# Reading an antibody interface on a Rap1a domain protein

The surface this antibody covers is mostly helical. It combines a hydrophobic patch of isoleucine, methionine, leucine and phenylalanine, a row of positively charged side chains, and a short loop leading into another helix. It belongs to a Rap1a immunity protein domain-containing protein from an unclassified Sphingomonas.

Target sequence: MSVGTFLTRADALKAQGIGAMLSPEFAALRDEAKAATRQLRAEDEARRAAGKRPIACVPEGSSVGIMKMLDGLNALSPAEKKQPLKDGYARVLAKRYPCG

Starting antibody Fv: VH: EVKLHQSGAELVNPGASVKISCKAPGYTFKDYKMEWVKQRPGHGLEWIGEIKLDNGATNYNEKFKDKATFTADTSSNTAYMQLSSLTSDDSAVYYCAKGFIGYWGQGTTVTVSS VL: DIELTQSPSSMYASLGERVTITCKASQDIEGDLNWFQQKPGKSPKTLIYHAELLADGVPSRFSGSGSGQDYSLIISSLEFEDMGIYYCLQYDELPYTFGGGTKLELK

In silico complex, binder last:
Amino acid sequence: MSVGTFLTRADALKAQGIGAMLSPEFAALRDEAKAATRQLRAEDEARRAAGKRPIACVPEGSSVGIMKMLDGLNALSPAEKKQPLKDGYARVLAKRYPCG
Amino acid sequence: EVKLHQSGAELVNPGASVKISCKAPGYTFKDYKMEWVKQRPGHGLEWIGEIKLDNGATNYNEKFKDKATFTADTSSNTAYMQLSSLTSDDSAVYYCAKGFIGYWGQGTTVTVSS
Amino acid sequence: DIELTQSPSSMYASLGERVTITCKASQDIEGDLNWFQQKPGKSPKTLIYHAELLADGVPSRFSGSGSGQDYSLIISSLEFEDMGIYYCLQYDELPYTFGGGTKLELK
């Protein structure tokens, strides 16, 4: 799923208020966001094991809240919004938690 | 607005069973799943488990898997929880909930007499 | 199972004060957290869903924040009707688990 598609679907859920939680769409987008985060953590673990610079330096036990993530994704360029959600998450996390 | 309506209070003997109903509005009934929650003074709130209302699939908290049984009747938009082999530890208020426990029923008080 | 630790377990506050209640998870729960208010003899009422989102009809003096393991419920200016017990819930992993509650009383 592209960043742009995720943003469109997330905006539609947000407009429904708490009623969005009744929808399978909420569970689906939540699972997409979780998958993106977990893939990035695994990639950074592999980079560190290989002695490479990680994508981001997120403090242990921390994550970006959904509202700040959506703001970060919305601020991406149109070209970046055509990329997979994982890559959008990577750009937002790298900006927020740089590794020096 | 989603309103979950539960069956009334129950006074039951030890060793008996009780079946609590939870009716959801028809337009929301098949929306994912129904959750069940137990509340006792001194034990806080405990998630009992859930039933997926489209296919009947269940997930039980390990603590309650031998105590609670979930069913659903799509034609009446009603989910059920049966509690078996009742003891005084089962005296509590029981809630149904939907939407990742975003919407709550009014609660059903179960009192197991001695 | 994911443990949720609420702090404080009870507190007194005055009308108009800013109140903060915290919920700490034993692991990252990725914002999968709701906040509830319960008054005596009543069912819980959802205030905040998904850590940060205000439920319909809830006064704007309530807000939620946090990510990872650390979450907060904030009442910007305490009102008399805000007395009760507040709970957090995580729905990140089964079994879903609740915090132990925070009793909020008028000073």
């Amino acid at each position: 799923m592209s960043v742009g598609t995720f943003l469109t679907r997330a905006d539609a859920l947000k407009a429904q208020g708490i009623g969005a939680m009744l929808s399978p769409e909420f569970a689906a987008l939540r699972d997409e966001a979780k998958a993106a985060t977990r893939q990035l953590r695994a990639e950074d673990e592999a980079r560190r094991a290989a002695g490479k610079r990680p994508i981001a330096c997120v403090p242990e036990g921390s994550s970006v809240g959904i509202m700040k993530m959506l703001d970060g994704l919305n601020a991406l360029s149109p070209a970046e919004k055509k990329q997979p959600l994982k890559d959008g998450y990577a750009r937002v996390l790298a900006k927020r938690y740089p590794c020096g | 607005e989603v309103k979950l309506h539960q069956s009334g209070a129950e006074l039951v003997n030890p060793g008996a069973s009780v079946k609590i109903s939870c009716k959801a509005p028809g337009y929301t009934f098949k929306d994912y799943k129904m959750e069940w929650v137990k509340q006792r003074p001194g034990h806080g709130l405990e998630w009992i488990g859930e039933i997926k209302l489209d296919n009947g699939a269940t997930n039980y908290n390990e603590k309650f898997k031998d105590k609670a049984t979930f069913t659903a009747d799509t034609s009446s938009n009603t989910a059920y929880m049966q509690l078996s082999s009742l003891t005084s530890d089962d005296s509590a208020v029981y809630y149904c909930a939907k939407g990742f426990i975003g919407y709550w029923g009014q609660g059903t008080t179960v009192t197991v007499s001695s | 199972d994911i443990e949720l630790t609420q702090s404080p377990s009870s507190m007194y506050a005055s009308l108009g004060e800013r109140v903060t209640i915290t919920c700490k998870a034993s692991q990252d729960i990725e914002g999968d957290l709701n906040w509830f208010q319960q008054k005596p003899g009543k069912s819980p009422k959802t205030l905040i869903y998904h850590a940060e989102l205000l439920a319909d009809g809830v006064p704007s003096r309530f807000s939620g924040s946090g990510s990872g393991q650390d979450y907060s419920l904030i009442i910007s200016s305490l009102e008399f009707e805000d007395m009760g017990i507040y709970y957090c819930l995580q729905y990140d992993e089964l079994p879903y688990t609740f915090g132990g509650g925070t009793k909020l009383e008028l000073k």

All structures and binding changes here are computational predictions, not experimental observations. Heavy-chain residues carry the prefix H:, light-chain residues carry L:, and residues without a prefix belong to the target. Numbering runs sequentially along each chain and follows no antibody scheme. Each design is made from the template, meaning the best design so far, which at first is the starting antibody.

## Design 1

Problem: What happens on changing H:Gly99 to Pro in CDR-H3 and L:Leu53 to Asp in CDR-L2?

Solution: Predicted binding is greatly reduced, and the template stays. In the template, H:Gly99 grazes Met21 and Leu22, while L:Leu53 rests against Met67. The variant cannot be placed reliably on the target, so its contacts are unknown. Aspartate may be a poor neighbour for the nonpolar methionine, and proline may forbid a loop shape that glycine allows.

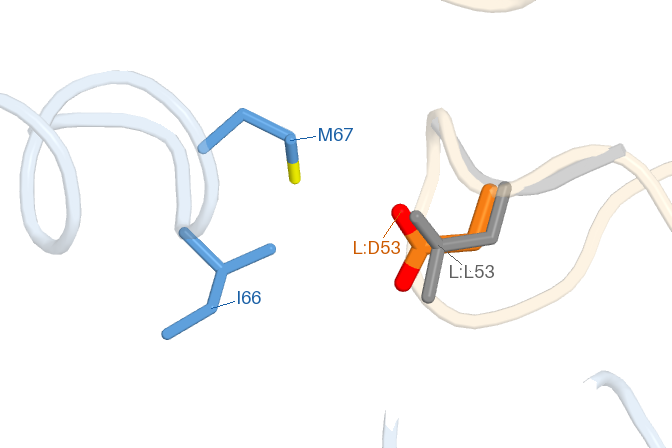
L:Leu53 to Asp is shown near Ile66 and Met67, overlaid on the template's pose, with the old side chain gray, the new one orange and target residues blue. The close-ups each come from a single predicted structure, whose polar contacts are dashed; the text goes by what most predictions agree on, which may be fewer bonds.

## Design 2

Problem: How does the antibody fare with H:Asp31 to Leu in CDR-H1 and H:Phe100 to Tyr in CDR-H3?

Solution: Predicted binding is essentially unchanged, so neither change is kept. Position H:31 only brushes Leu22 with either side chain. H:Phe100 lies against Met21, Phe26 and Ala27. Tyrosine keeps the contacts with Met21 and Phe26, gives up Ala27 and adds a hydrogen bond to Arg30. The shared aromatic ring probably does much the same job in both.

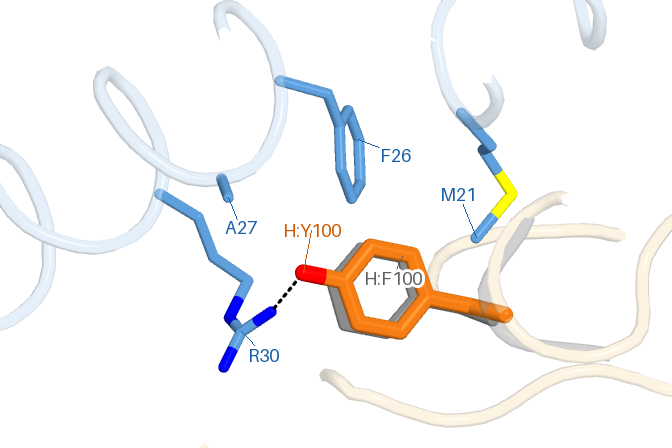
H:Phe100 to Tyr is shown with Met21, Phe26, Ala27 and Arg30.

## Design 3

Problem: What follows from L:Asp28 to Tyr in CDR-L1 together with L:Glu52 to Asp in CDR-L2?

Solution: The result is a predicted loss, and the template is retained. Tyrosine at L:28 still touches Arg41 but cannot form the aspartate's salt bridge. At L:52, aspartate stays against Met67 but loses the glutamate's hydrogen bonds to the backbone of Ile66 and Met67. It has the same charge but is a carbon shorter, so reach may matter here. New contacts elsewhere, H:Phe100 with Arg30 and L:Glu30 with Thr37, do not make up the difference.

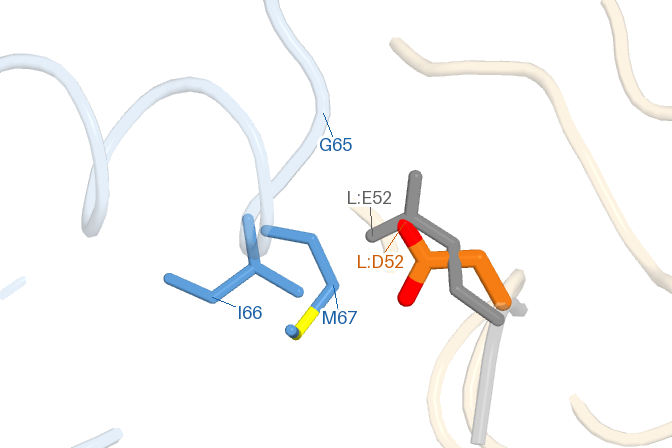
L:Glu52 to Asp is shown beside Gly65, Ile66 and Met67.

## Design 4

Problem: What is the effect of H:Gly102 to Leu in CDR-H3 and L:Ala55 to Pro in CDR-L2?

Solution: Predicted binding is much weaker, and both changes are dropped. Leucine presses against Ile18 and Met21, where glycine hardly reaches Ile18, and proline keeps the alanine's contact with Ile18. However, neighbouring H:Tyr103 loses its packing against Ile18 and Gly19 and its hydrogen bond to the Gly19 backbone. The bulky leucine, the rigid proline or both may be displacing it. A new contact has to be weighed against what it costs the neighbours.

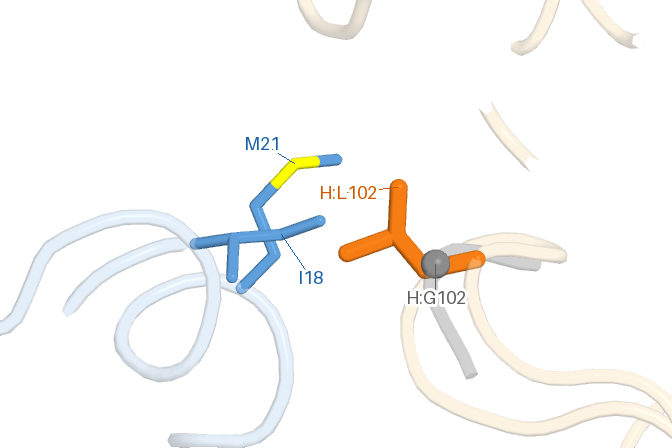
H:Gly102 to Leu is shown with Ile18 and Met21.

## Design 5

Problem: Where do H:Asp31 to Trp and H:Phe100 to Val, both in heavy-chain loops, take the design?

Solution: They bring a large predicted loss, leaving the template in place. Tryptophan settles against Leu22, which the aspartate only skims, and L:Glu52 gains contact with Ile66. Valine, though, reaches only Met21, whereas phenylalanine also covers Phe26 and Ala27. A short, branched side chain probably cannot span this patch as a ring does, although the tryptophan may share the blame.

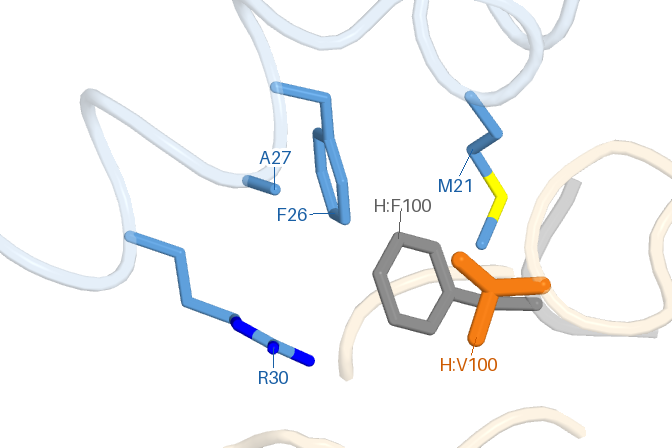
H:Phe100 to Val is shown among Met21, Phe26, Ala27 and Arg30.

## Design 6

Problem: What comes of pairing H:Tyr103 to Ala in CDR-H3 with L:Glu30 to Lys in CDR-L1?

Solution: Predicted binding is sharply reduced, and the pair is discarded. No dependable model of the complex emerges, so the clues come from the template. There, H:Tyr103 covers Ile18, Gly19 and Leu22 and hydrogen bonds to the Gly19 backbone. L:Glu30 lies along Lys34 and forms salt bridges with Arg38 and Arg41. Alanine removes the ring, and lysine would bring positive charge to an already positive surface. Either could be costly.

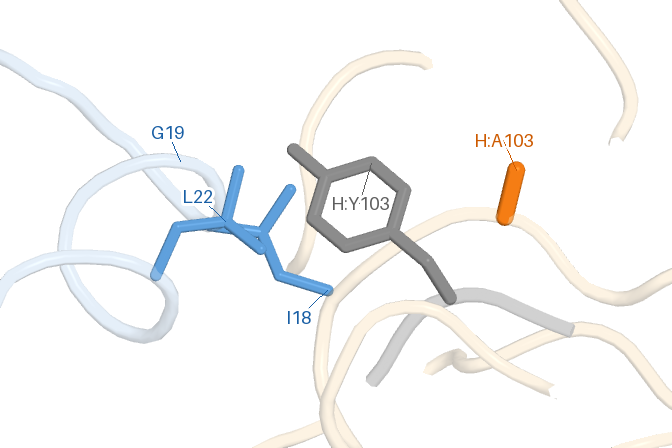
H:Tyr103 to Ala is overlaid on the template's pose near Ile18, Gly19 and Leu22.

## Design 7

Problem: How does the interface respond to L:Asp32 to Gly in CDR-L1 and L:Asp92 to Glu in CDR-L3?

Solution: Predicted binding is weaker, so the template stands. L:Asp32 sits against Arg30 and forms salt bridges with it and with Lys34, while glycine retains only a faint touch on Arg30. The longer glutamate at L:92 keeps that position's bridge to Lys34 and adds one to Arg30. Both target charges still have a partner, which suggests that the placement of the acid, or the total negative charge, also matters.

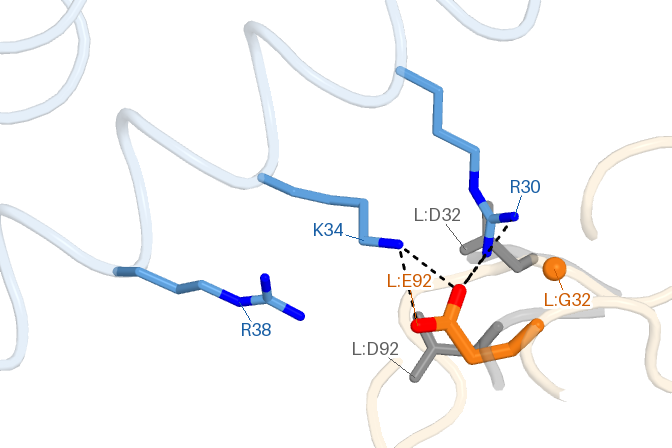
L:Asp92 to Glu and L:Asp32 to Gly are shown with Arg30, Lys34 and Arg38.

## Design 8

Problem: What if the changes are H:Phe100 to Asp and L:Asp32 to Leu?

Solution: A large predicted loss follows, and neither is carried forward. The variant's position on the target is uncertain. Judging from the template, a charge replaces the ring that faces nonpolar Met21, Phe26 and Ala27, while a hydrocarbon replaces the acid paired with Arg30 and Lys34. Each site appears to receive the chemistry that suits the other.

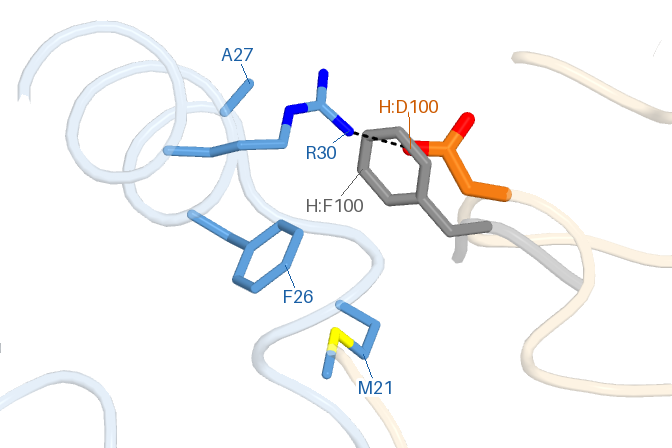
H:Phe100 to Asp is shown with Met21, Phe26, Ala27 and Arg30.

## Design 9

Problem: What do H:Tyr103 to Leu in CDR-H3 and L:Asp28 to Ser in CDR-L1 do together?

Solution: They make predicted binding far weaker, and the template remains. Leucine holds on to Leu22 but loses the tyrosine's contacts with Ile18 and Gly19, including the backbone hydrogen bond. Serine makes no lasting contact in place of the salt bridge to Arg41. Hydrophobic character alone may be insufficient at H:103, but the two effects cannot be separated.

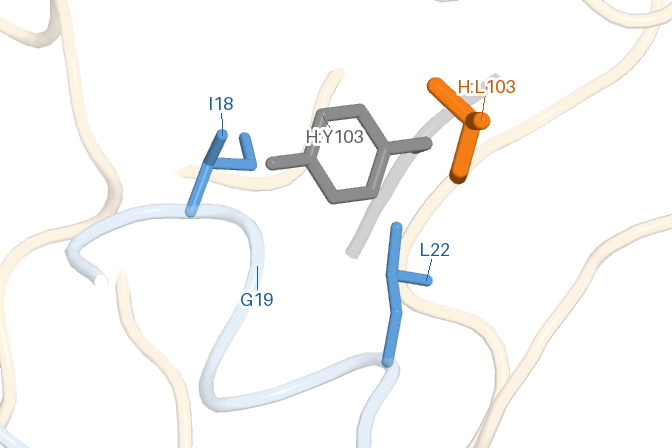
H:Tyr103 to Leu is shown beside Ile18, Gly19 and Leu22.

## Design 10

Problem: How does H:Tyr103 to Asn turn out when combined with L:Asp56 to Glu in CDR-L2?

Solution: Predicted binding is greatly reduced, and the changes are set aside. There is no trustworthy structure to inspect. In the template, L:Asp56 only skirts Gln16, Gly17 and Ile18, and glutamate preserves its charge. Suspicion therefore falls more on H:103, where a small polar asparagine is unlikely to cover Ile18, Gly19 and Leu22 as tyrosine does.

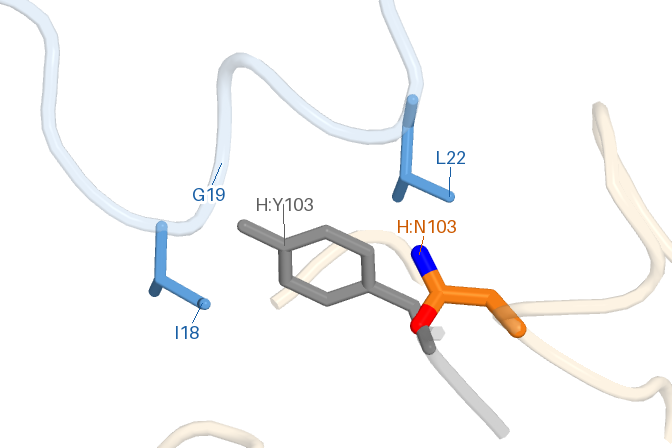
H:Tyr103 to Asn is shown with Ile18, Gly19 and Leu22.

## Design 11

Problem: What results from H:Asp31 to Ser in CDR-H1 and L:Glu52 to Ile in CDR-L2?

Solution: The predicted loss is large, so the template is kept. Serine makes fuller contact with Leu22 than aspartate does. Isoleucine still meets Met67, but the hydrogen bonds to the backbone of Ile66 and Met67 disappear, as expected for a side chain without polar atoms. Design 3 loses the same bonds, making them a plausible common cause.

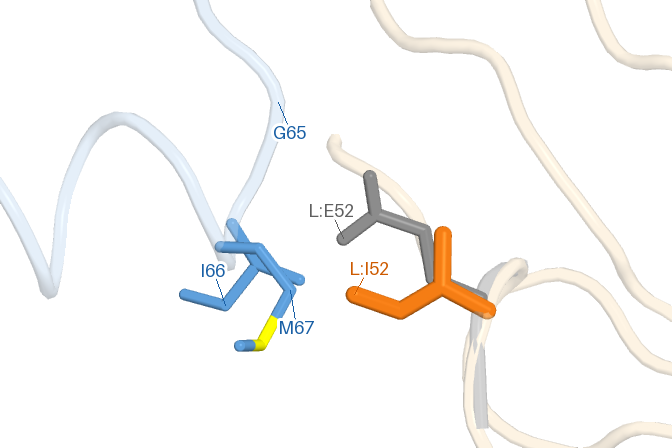
L:Glu52 to Ile is shown near Gly65, Ile66 and Met67.

## Design 12

Problem: What happens with L:Leu53 to Val in CDR-L2 and L:Tyr91 to Ser in CDR-L3?

Solution: Predicted binding is much weaker, and neither change survives. The model finds no convincing arrangement for this complex. In the template, L:Tyr91 lies against Met21 and Arg30, with a backbone hydrogen bond to the latter, and L:Leu53 touches Met67. Serine probably leaves a gap where the hydrophobic patch meets the charged row, and the shorter valine may reach Met67 less well.

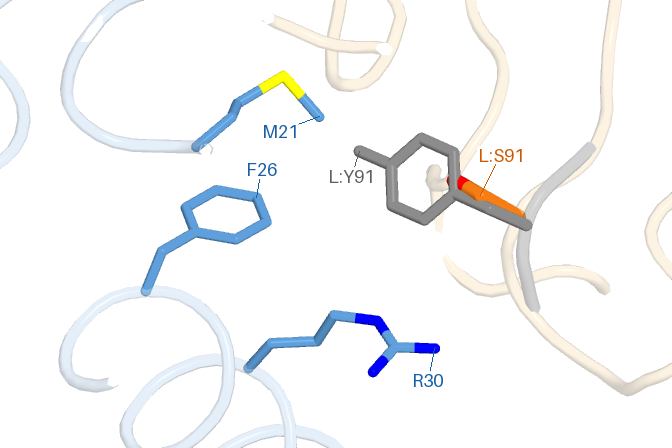
L:Tyr91 to Ser is overlaid on the template's pose with Met21, Phe26 and Arg30.

## Design 13

Problem: What is the effect of H:Tyr32 to Ser in CDR-H1 and L:Gly31 to Phe in CDR-L1?

Solution: Predicted binding is improved, and this design becomes the template. H:Tyr32 only grazes Leu22 and Ala27, and serine still brushes Leu22, so little seems to be given up. L:Gly31 has no stable contact, whereas phenylalanine lays its ring against Gly65 and Ile66.

The surroundings adjust. L:Glu52 shifts its packing from Met67 to Ile66, L:Glu30 loses its salt bridge to Arg41, and L:Ser67 loses its hydrogen bond to the Ser63 backbone. Covering new surface with the ring is the likeliest source of the gain, though neither change is tested alone.

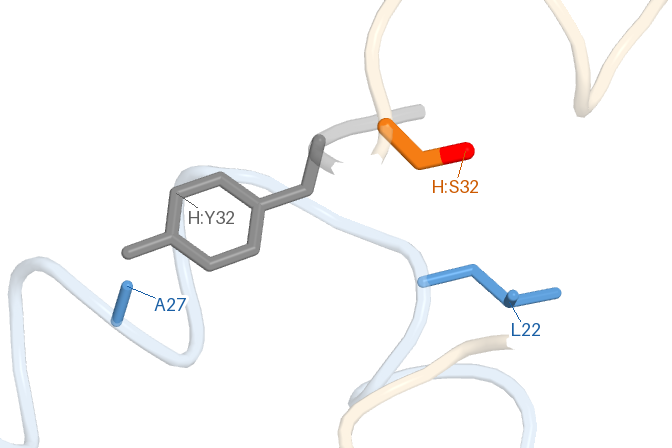
H:Tyr32 to Ser is shown with Leu22 and Ala27.

## Design 14

Problem: How does this template respond to H:Phe100 to Tyr and H:Gly102 to Ala, both in CDR-H3?

Solution: There is a predicted gain, and both changes join the template. Tyrosine meets Met21 and Phe26 just as phenylalanine does. Alanine turns the glycine's glancing contact with Ile18 into packing against Ile18 and Met21, and L:Ser67 gains a hydrogen bond to Ser63.

The leucine of design 4 reaches the same target residues, but here H:Tyr103 keeps its contacts, suggesting that a methyl group fits the available space. Since design 2 includes the same tyrosine with no clear effect, alanine is the more likely contributor, although that comparison involves other differences.

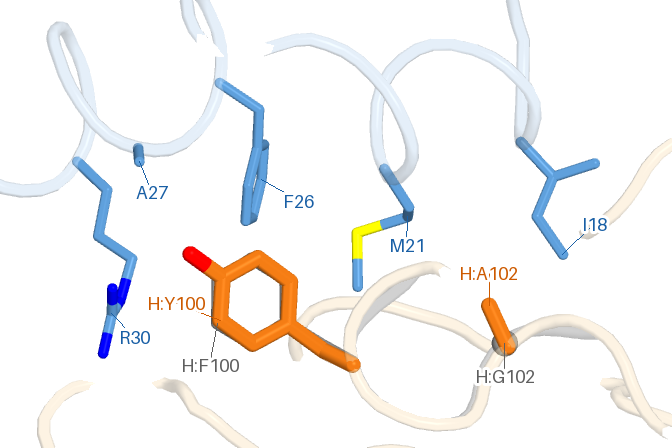
H:Phe100 to Tyr and H:Gly102 to Ala are shown with Ile18, Met21, Phe26, Ala27 and Arg30.

## Design 15

Problem: What follows from L:Glu52 to Gln and L:Ala55 to Thr, both in CDR-L2?

Solution: Predicted binding is reduced, and the template stays as it is. L:Glu52 rests on Gly65 and Ile66 and hydrogen bonds to the backbone of Ile66 and Met67, while glutamine makes only marginal contact with these residues. The two are similar in length, so the charged carboxylate may be the better partner for backbone NH groups. Threonine sits more firmly against Ile18 than alanine does, but its own effect is unresolved.

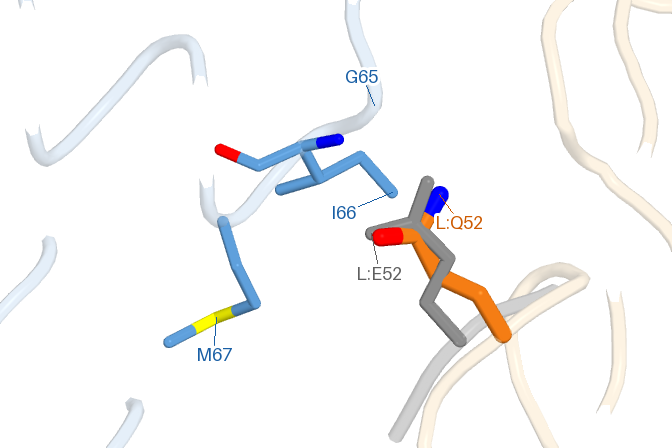
L:Glu52 to Gln is shown beside Gly65, Ile66 and Met67.

## The resulting antibody

Design 14 is the best overall, with much stronger predicted binding than the starting antibody. It carries H:Tyr32 to Ser, H:Phe100 to Tyr, H:Gly102 to Ala and L:Gly31 to Phe.

Final sequence: VH: EVKLHQSGAELVNPGASVKISCKAPGYTFKDSKMEWVKQRPGHGLEWIGEIKLDNGATNYNEKFKDKATFTADTSSNTAYMQLSSLTSDDSAVYYCAKGYIAYWGQGTTVTVSS VL: DIELTQSPSSMYASLGERVTITCKASQDIEFDLNWFQQKPGKSPKTLIYHAELLADGVPSRFSGSGSGQDYSLIISSLEFEDMGIYYCLQYDELPYTFGGGTKLELK

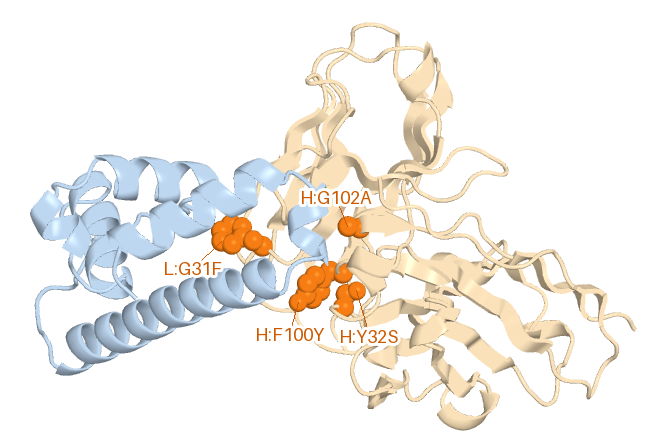
The whole final complex is shown with the target pale blue, the antibody pale orange and the side chains that differ from the start as orange spheres.

## What this target wants from a binder

On the hydrophobic patch, the predictions favor aromatic rings: tyrosine at H:103 over Ile18, Gly19 and Leu22, phenylalanine or tyrosine at H:100 against Met21 and Phe26, and tyrosine at L:91 against Met21, Phe26 and Arg30. A small alanine appears to fit at H:102. L:Tyr49 and L:His50 also contact this region, though neither is varied.

Along the positive row, they favor acids: L:Asp32 for Arg30 and Lys34, L:Asp92 for Lys34, L:Glu30 for Arg38 and L:Asp28 for Arg41. Around Gly65 to Met67, they favor phenylalanine at L:31 and glutamate at L:52, whose length and charge both seem to suit the target backbone.

Because the changes come in pairs, these preferences are inferences. With that caution, the predictions argue against removing the central rings, stripping or reversing the charges that face the positive row, placing acids at the nonpolar contacts of H:100 and L:53, replacing L:Glu52, and adding large side chains or prolines that could disturb H:Tyr103.